# Side-chain choices in a minibinder for a DUF1573 protein

The target is a DUF1573 domain-containing protein from Bacteroidota.

Target sequence: MKKFFLFFAVLFATSTLSNAQGVIKFKAESHDFGKIDEGTQATYTFEFTNTGTAPVVIANAQPSCGCTTPDWTKEPVLPGKTGKVTASYNSTGRPGVFNKTITVISNAETPQIALTIKGEVTPKGAEAPAAAPAAAPTVSKTPAAAPAPAAAKKAKKS

The binder is a helical miniprotein of 90 residues.

Starting design: GISLAELYERLLELYRRYKRNENRDAEAFLEFAEDVLREGLRHGLIPAAMQFVMQMMPVNFQDASPEERRYLRRELRRRFRRFRRLAAQQ

The predicted pose of the binder on its target:
């Protein structure tokens, strides 16, 4: 009886201490910048709450490529408080669609969390030659393949 | 006593003071660690204070030499042992 009660009390106290842990809960784990012009430094801040019972410390945030520069809350994020992970994408020299990840490394219950940024980079100077695409459709409107039957002679004149 | 949440708020204030130090070498960190451990001892929450110190050490010494990390680990172990003994006397 006394040994069993003492064992139960020790187990309860140990279990309580063992379960003190930080929990990262992001509001969103993905962000789409949509279309951005080449040369833009596209920046988004991912916000999280520590929903656990111990402080959260972000040890690192590792981007999938050097085109992405992370920043993060360096202080411990206390229980019930918020922290941030900022991602900045350098679009210079990188036209087209992108989909990049940042791995957030912490002491939280889930020690690695992937955040995603995506979008489409519009090439620098792409607007200037847009007239050419419009001309191409009008050229196909005067086809040598104009209906041959009655218009065969007129198609040759064209 | 104070709650664990109130302890963490006080430890965060100590950490902010440490971060304002222009020279955040191993000795400055050990002084910060002792301040944290004293706060934990004062409130009967030494295990939480020790955990807080251990979580802050890697973040502040990512680029430290292996010798400096070994020095820090040795000196932290000495302080943890001392404060465990002090806590056991309460």
């Amino acid at each position: 009886m006394k040994k069993f009660f003492l064992f139960f009390a020790v187990l309860f106290a140990t279990s309580t201490l063992s379960n003190a842990q930080g929990v990262i809960k992001f509001k969103a784990e993905s962000h789409d910048f949509g279309k951005i012009d080449e040369g833009t430094q596209a920046t988004y801040t991912f916000e999280f709450t520590n929903t656990g019972t111990a402080p959260v410390v972000i040890a690192n945030a590792q981007p999938s490529c050097g085109c992405t520069t992370p920043d993060w809350t360096k202080e411990p994020v206390l229980p019930g408080k918020t922290g941030k992970v900022t991602a900045s994408y350098n679009s210079t020299g990188r036209p087209g669609v992108f989909n990049k990840t940042i791995t957030v490394i912490s002491n939280a219950e889930t020690p690695q969390i992937a955040l995603t940024i995506k979008g489409e980079v519009t090439p620098k100077g792409a607007e200037a030659p847009a007239a050419a695409p419009a001309a191409a459709p009008t050229v196909s409107k005067t086809p040598a393949a104009a209906p041959a039957p009655a218009a065969a002679k007129k198609a040759k004149k064209s | 006593g104070i709650s664990l949440a109130e302890l963490y708020e006080r430890l965060l204030e100590l950490y902010r003071r440490y971060k304002r130090n222009e020279n955040r070498d191993a000795e400055a960190f050990l002084e910060f660690a002792e301040d944290v451990l004293r706060e934990g001892l004062r409130h009967g929450l030494i295990p939480a204070a020790m955990q807080f110190v251990m979580q802050m050490m890697p973040v502040n010494f990512q680029d430290a030499s292996p010798e400096e990390r070994r020095y820090l680990r040795r000196e932290l172990r000495r302080r943890f042992r001392r404060f465990r003994r002090l806590a056991a006397q309460q």

The site on the target consists mostly of loops. It includes the nonpolar A54, P55, V57, P76, L78 and P79, the acidic E75 and the polar N107, with A59 and K81 on strands.

All structures and outcomes here reflect how a computational model sees the interface, and none is a laboratory measurement. Each candidate is built from and compared with the working design, the best one so far.

## The helix 1 and helix 3 contacts

Q: Binder Y8, on helix 1, rests against target P55, L78 and P79. What does Y8G do?

A: It is expected to hurt greatly, and the start remains the working design. The binder can no longer be placed reliably. Glycine removes a ring well suited to lying against prolines and also tends to loosen helices, so both effects may contribute.

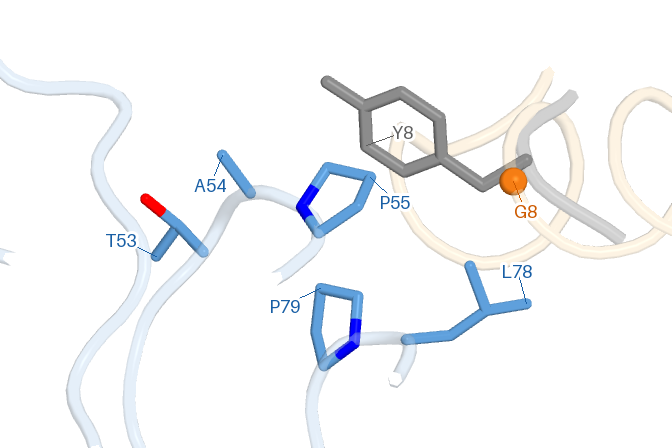
Y8G overlaid on the earlier pose near target P55, L78 and P79, with the old side chain gray, the new residue orange and target residues blue. Dashes in these pictures mark polar contacts in a single prediction; the text follows the consensus of the predictions, so the two can differ.

Q: On helix 3, binder F52 touches target P55, while binder M56 touches target V57 and P76. How do F52H and M56L fare together?

A: The pair comes out ahead in the prediction and enters the working design. H52 reaches target P76 as well as P55, and L56 keeps methionine's partners. Elsewhere, binder Q55 gains target N107, and binder L12 loses target P76. The less flexible leucine may fit more neatly, but this candidate cannot separate the two substitutions.

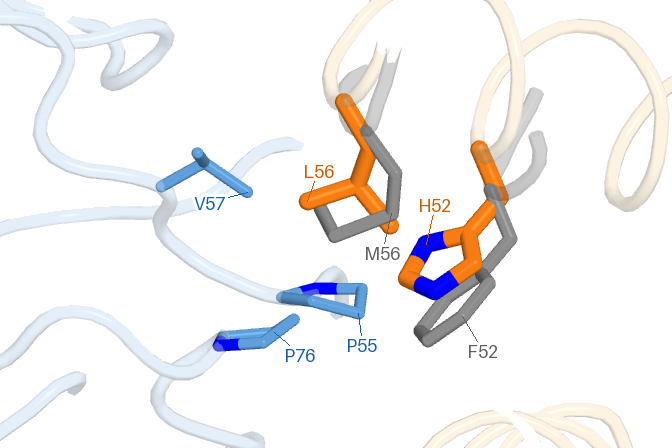
F52H and M56L beside target P55, V57 and P76.

Q: Binder R16 lies against target E75 and forms a salt bridge with it. What follows from R16E?

A: The candidate is far inferior by the score and is dropped. No dependable binding arrangement emerges, probably because an attraction between opposite charges becomes a repulsion between acids.

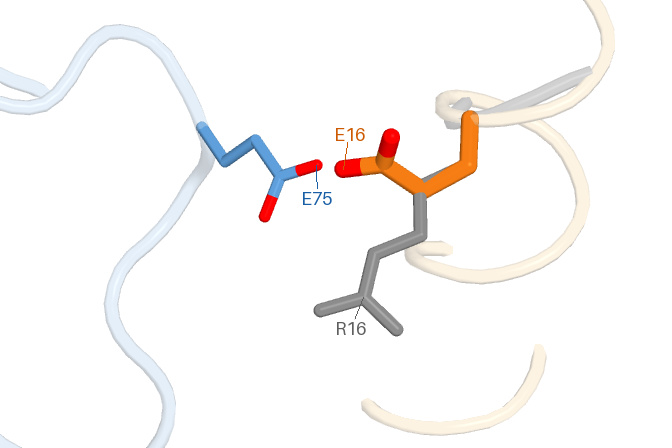
R16E overlaid on the earlier pose beside target E75.

Q: Binder Q55 touches and hydrogen-bonds to target N107, and binder V59 sits against target V57 and A59. What happens with Q55N plus V59H?

A: This candidate falls far behind in the prediction, so neither substitution is kept. Its position on the target is uncertain. Asparagine may be too short to reach N107, or histidine too bulky and polar for valine's place, or both.

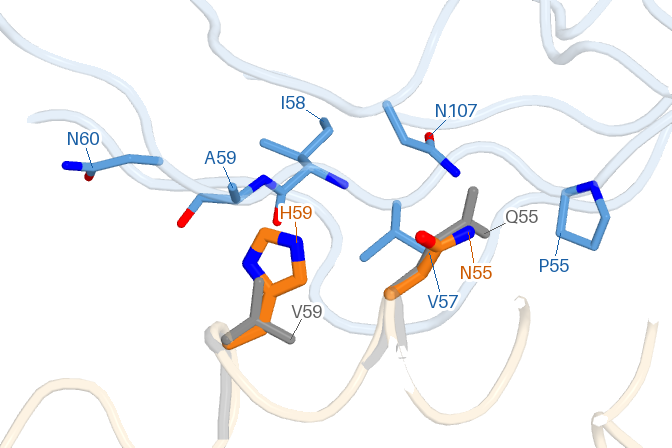
Q55N and V59H overlaid on the earlier pose near target V57, A59 and N107.

Q: In the working design, binder Y8 contacts target A54 and P55. How does Y8A compare?

A: It is expected to hurt severely, and tyrosine stays. Again there is no trustworthy placement. Since alanine favors helices, the missing ring now looks a better explanation than backbone flexibility for both losses at this position.

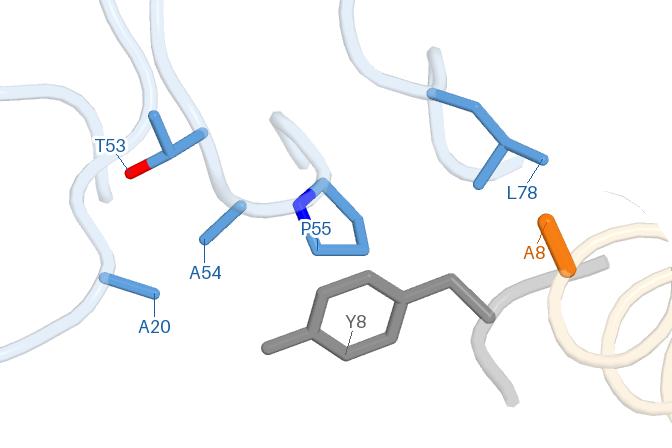
Y8A overlaid on the earlier pose near target A54, P55 and L78.

## Helix 3 near target P55 and N107

Q: Binder Q55 offers target N107 both a hydrogen bond and close contact. What is the effect of Q55I?

A: It is superior by the score and is carried forward. I55 still touches N107 and adds target V57, while binder L12 regains target P76. Nonpolar contact with valine plausibly outweighs the lost hydrogen bond, which water could supply instead.

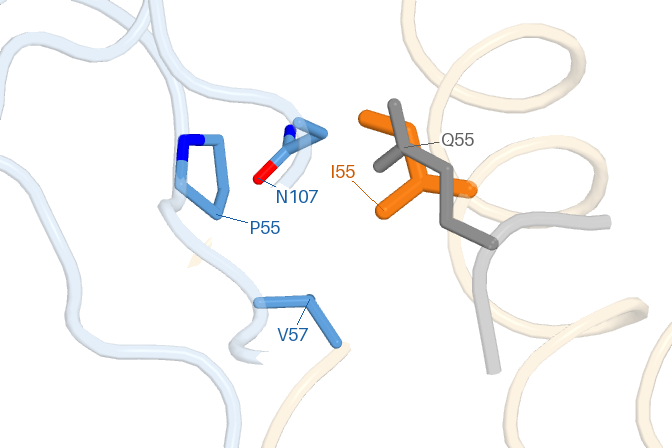
Q55I with target P55, V57 and N107.

Q: Binder H52 lies against target P55 and P76. What does H52F, a return to the starting residue, do?

A: It is expected to help, and the working design now holds F52, I55 and L56. The partners are unchanged, so contacts alone do not explain the gain, though a less polar ring may suit prolines better. This hints that M56L drove the earlier paired gain, but that substitution is never tested alone.

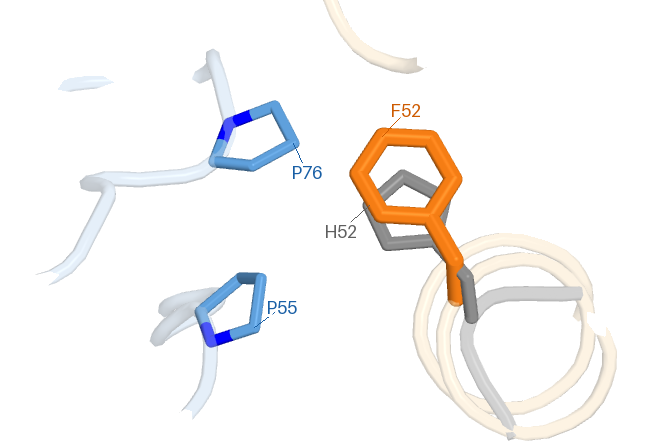
H52F with target P55 and P76.

## The surface around target P76 and L78

Q: Binder Y8 now spans target A54, P55, L78 and P79. How does Y8V fare?

A: Valine comes out far behind in the prediction and is set aside. As with glycine and alanine, the binder has no well-defined placement. Being nonpolar seems insufficient here, as all three lack tyrosine's reach and broad ring.

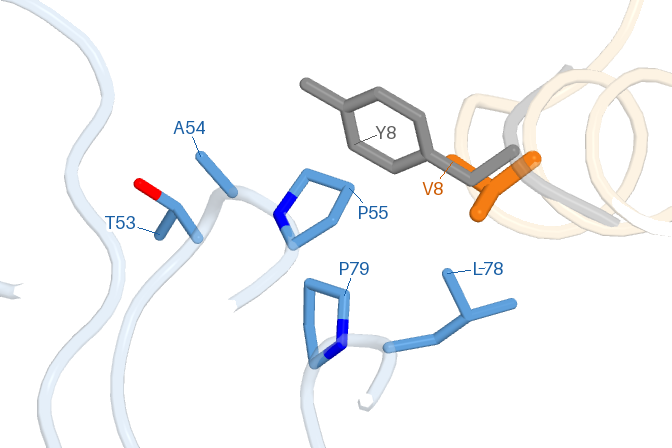
Y8V overlaid on the earlier pose near target A54, P55, L78 and P79.

Q: Binder E9 leans on target L78, and binder L56 on target V57 and P76. What comes of E9D with L56F?

A: By the score, the pair is much inferior, and it is not adopted. The shorter D9 only grazes L78, while F56 retains both partners. Lost reach at position 9 or extra bulk at 56 could be responsible.

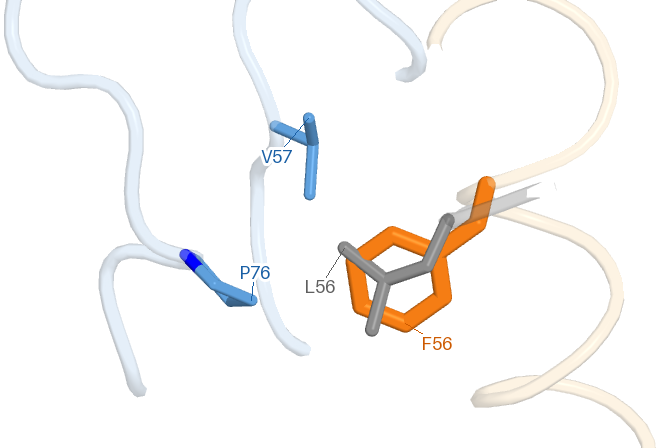
L56F, from the paired candidate, with target V57 and P76.

Q: What if L56F is made alone, replacing the binder leucine that meets target V57 and P76?

A: It too is expected to hurt greatly, so leucine stays. F56 touches P76 but leaves V57, and binder F52 loses target P76. The rigid ring probably fits poorly even when it reaches both partners. L56F could thus account for the previous loss, leaving the effect of E9D unknown.

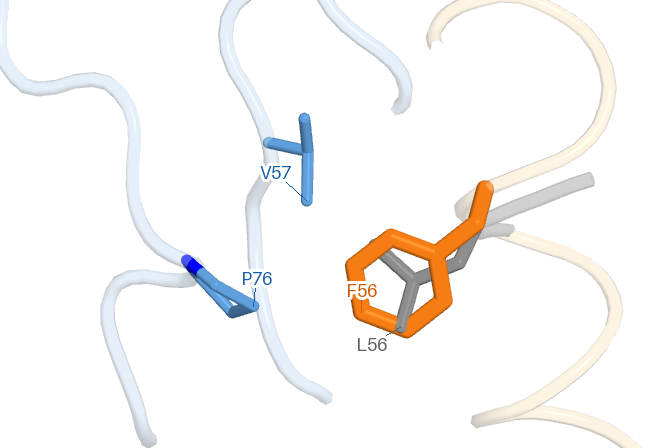
L56F near target V57 and P76, with the old binder overlaid on the new pose.

Q: Binder Y15 touches target P76, and binder V59 touches target V57 and A59. How does Y15F with V59I compare?

A: The candidate comes out behind in the prediction and is discarded. Both new residues keep those partners, but binder L56 loses target V57. Isoleucine's extra carbon may nudge helix 3, or tyrosine's hydroxyl may matter; the pair does not show which.

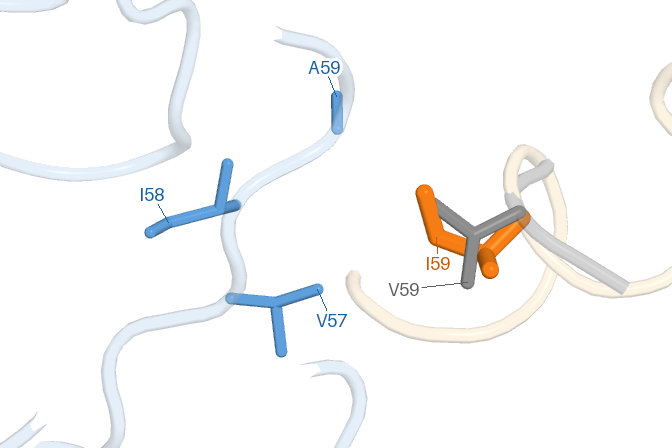
V59I near target V57, I58 and A59, with the old binder overlaid on the new pose.

## In and around the binding face

Q: Binder E31, on helix 2, has no lasting contact with the target. What does E31D do?

A: It comes out about level in the prediction, and the working design keeps glutamate. D31 likewise has no regular target partner and carries the same charge, which probably explains the tie.

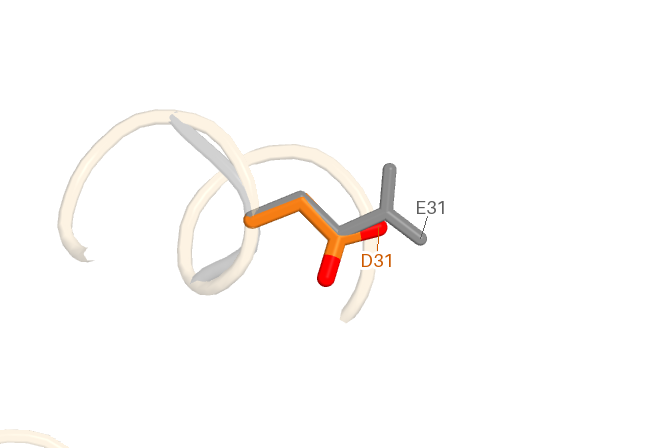
E31D, with the old binder overlaid on the new pose and no target residue close enough to draw.

Q: The ring of binder Y15 rests on target P76. What is the result of Y15G?

A: It is inferior by the score and is not retained. G15 makes no consistent contact with the target. Lost packing or a looser helix may be the cause, though the penalty is smaller than for glycine at binder position 8.

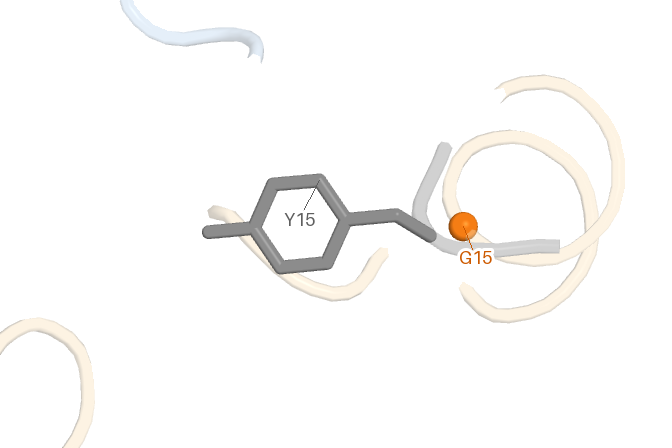
Y15G, with the old binder overlaid on the new pose and no target residue near enough to show.

Q: Binder E9 contacts target L78, and binder L56 contacts target V57 and P76. How does E9K with L56F fare?

A: The combination is expected to hurt badly, leaving the working design unchanged. K9 hardly reaches L78, while F56 meets V57 and P76. Binder R16 loses its packing against target E75, and binder F52 again loses target P76. Because L56F alone causes a large drop, the charge reversal cannot be judged.

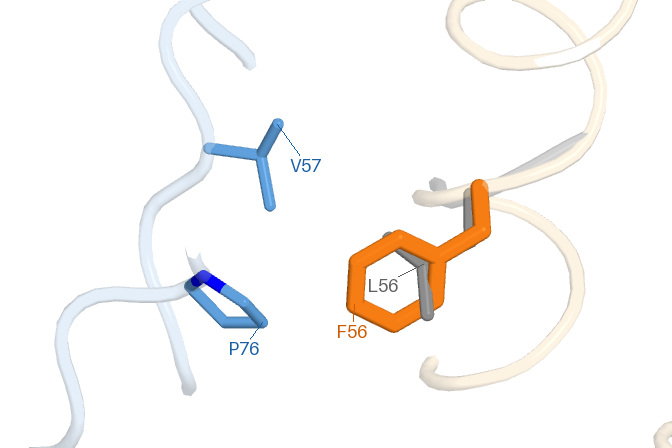
L56F near target V57 and P76, with the old binder overlaid on this candidate's pose.

Q: Binder L7, on helix 1, has no persistent target partner. What follows from L7F?

A: The candidate is roughly equal by the score, and leucine is kept. F7 does not engage the target consistently either, so its added bulk probably lies outside the interface.

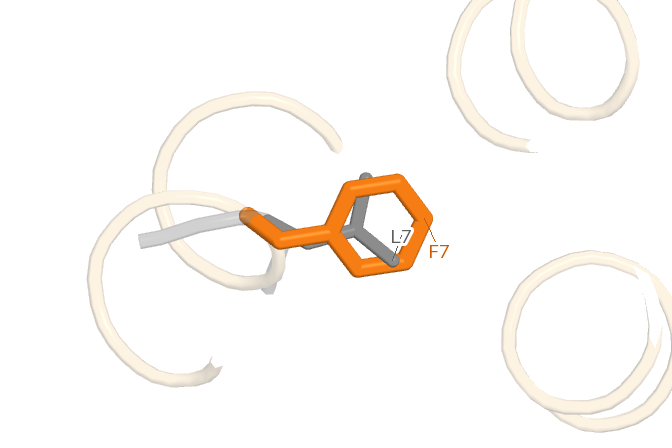
L7F, with the old binder overlaid on the new pose and no target residue within drawing range.

## The whole interface

The best design is the one produced by H52F. It differs from the start by Q55I and M56L and comes out far ahead of it in the prediction.

Final design: GISLAELYERLLELYRRYKRNENRDAEAFLEFAEDVLREGLRHGLIPAAMQFVMILMPVNFQDASPEERRYLRRELRRRFRRFRRLAAQQ

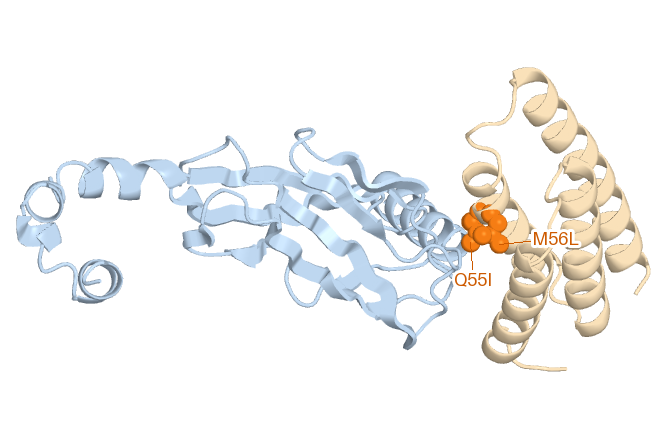
The final complex, with the target pale blue, the binder pale orange and the side chains that differ from the start as orange spheres.

The predictions favor a binder that covers the target's proline-rich loops with closely fitted, mostly nonpolar side chains. On binder helix 1, that means a broad ring at Y8 across target A54, P55, L78 and P79, another at Y15 against target P76, and a positive R16 opposite target E75. Binder E9 and L12 add contact with target L78, though their individual importance is untested.

On binder helix 3, the preferred set is an aromatic F52 on target P55 and P76, with branched aliphatic I55, L56 and V59 around target V57. The predictions argue against small residues at binder position 8, glycine at 15, an acid at 16 and phenylalanine at 56. Larger residues at 59 also warrant caution, although they appear only in paired substitutions.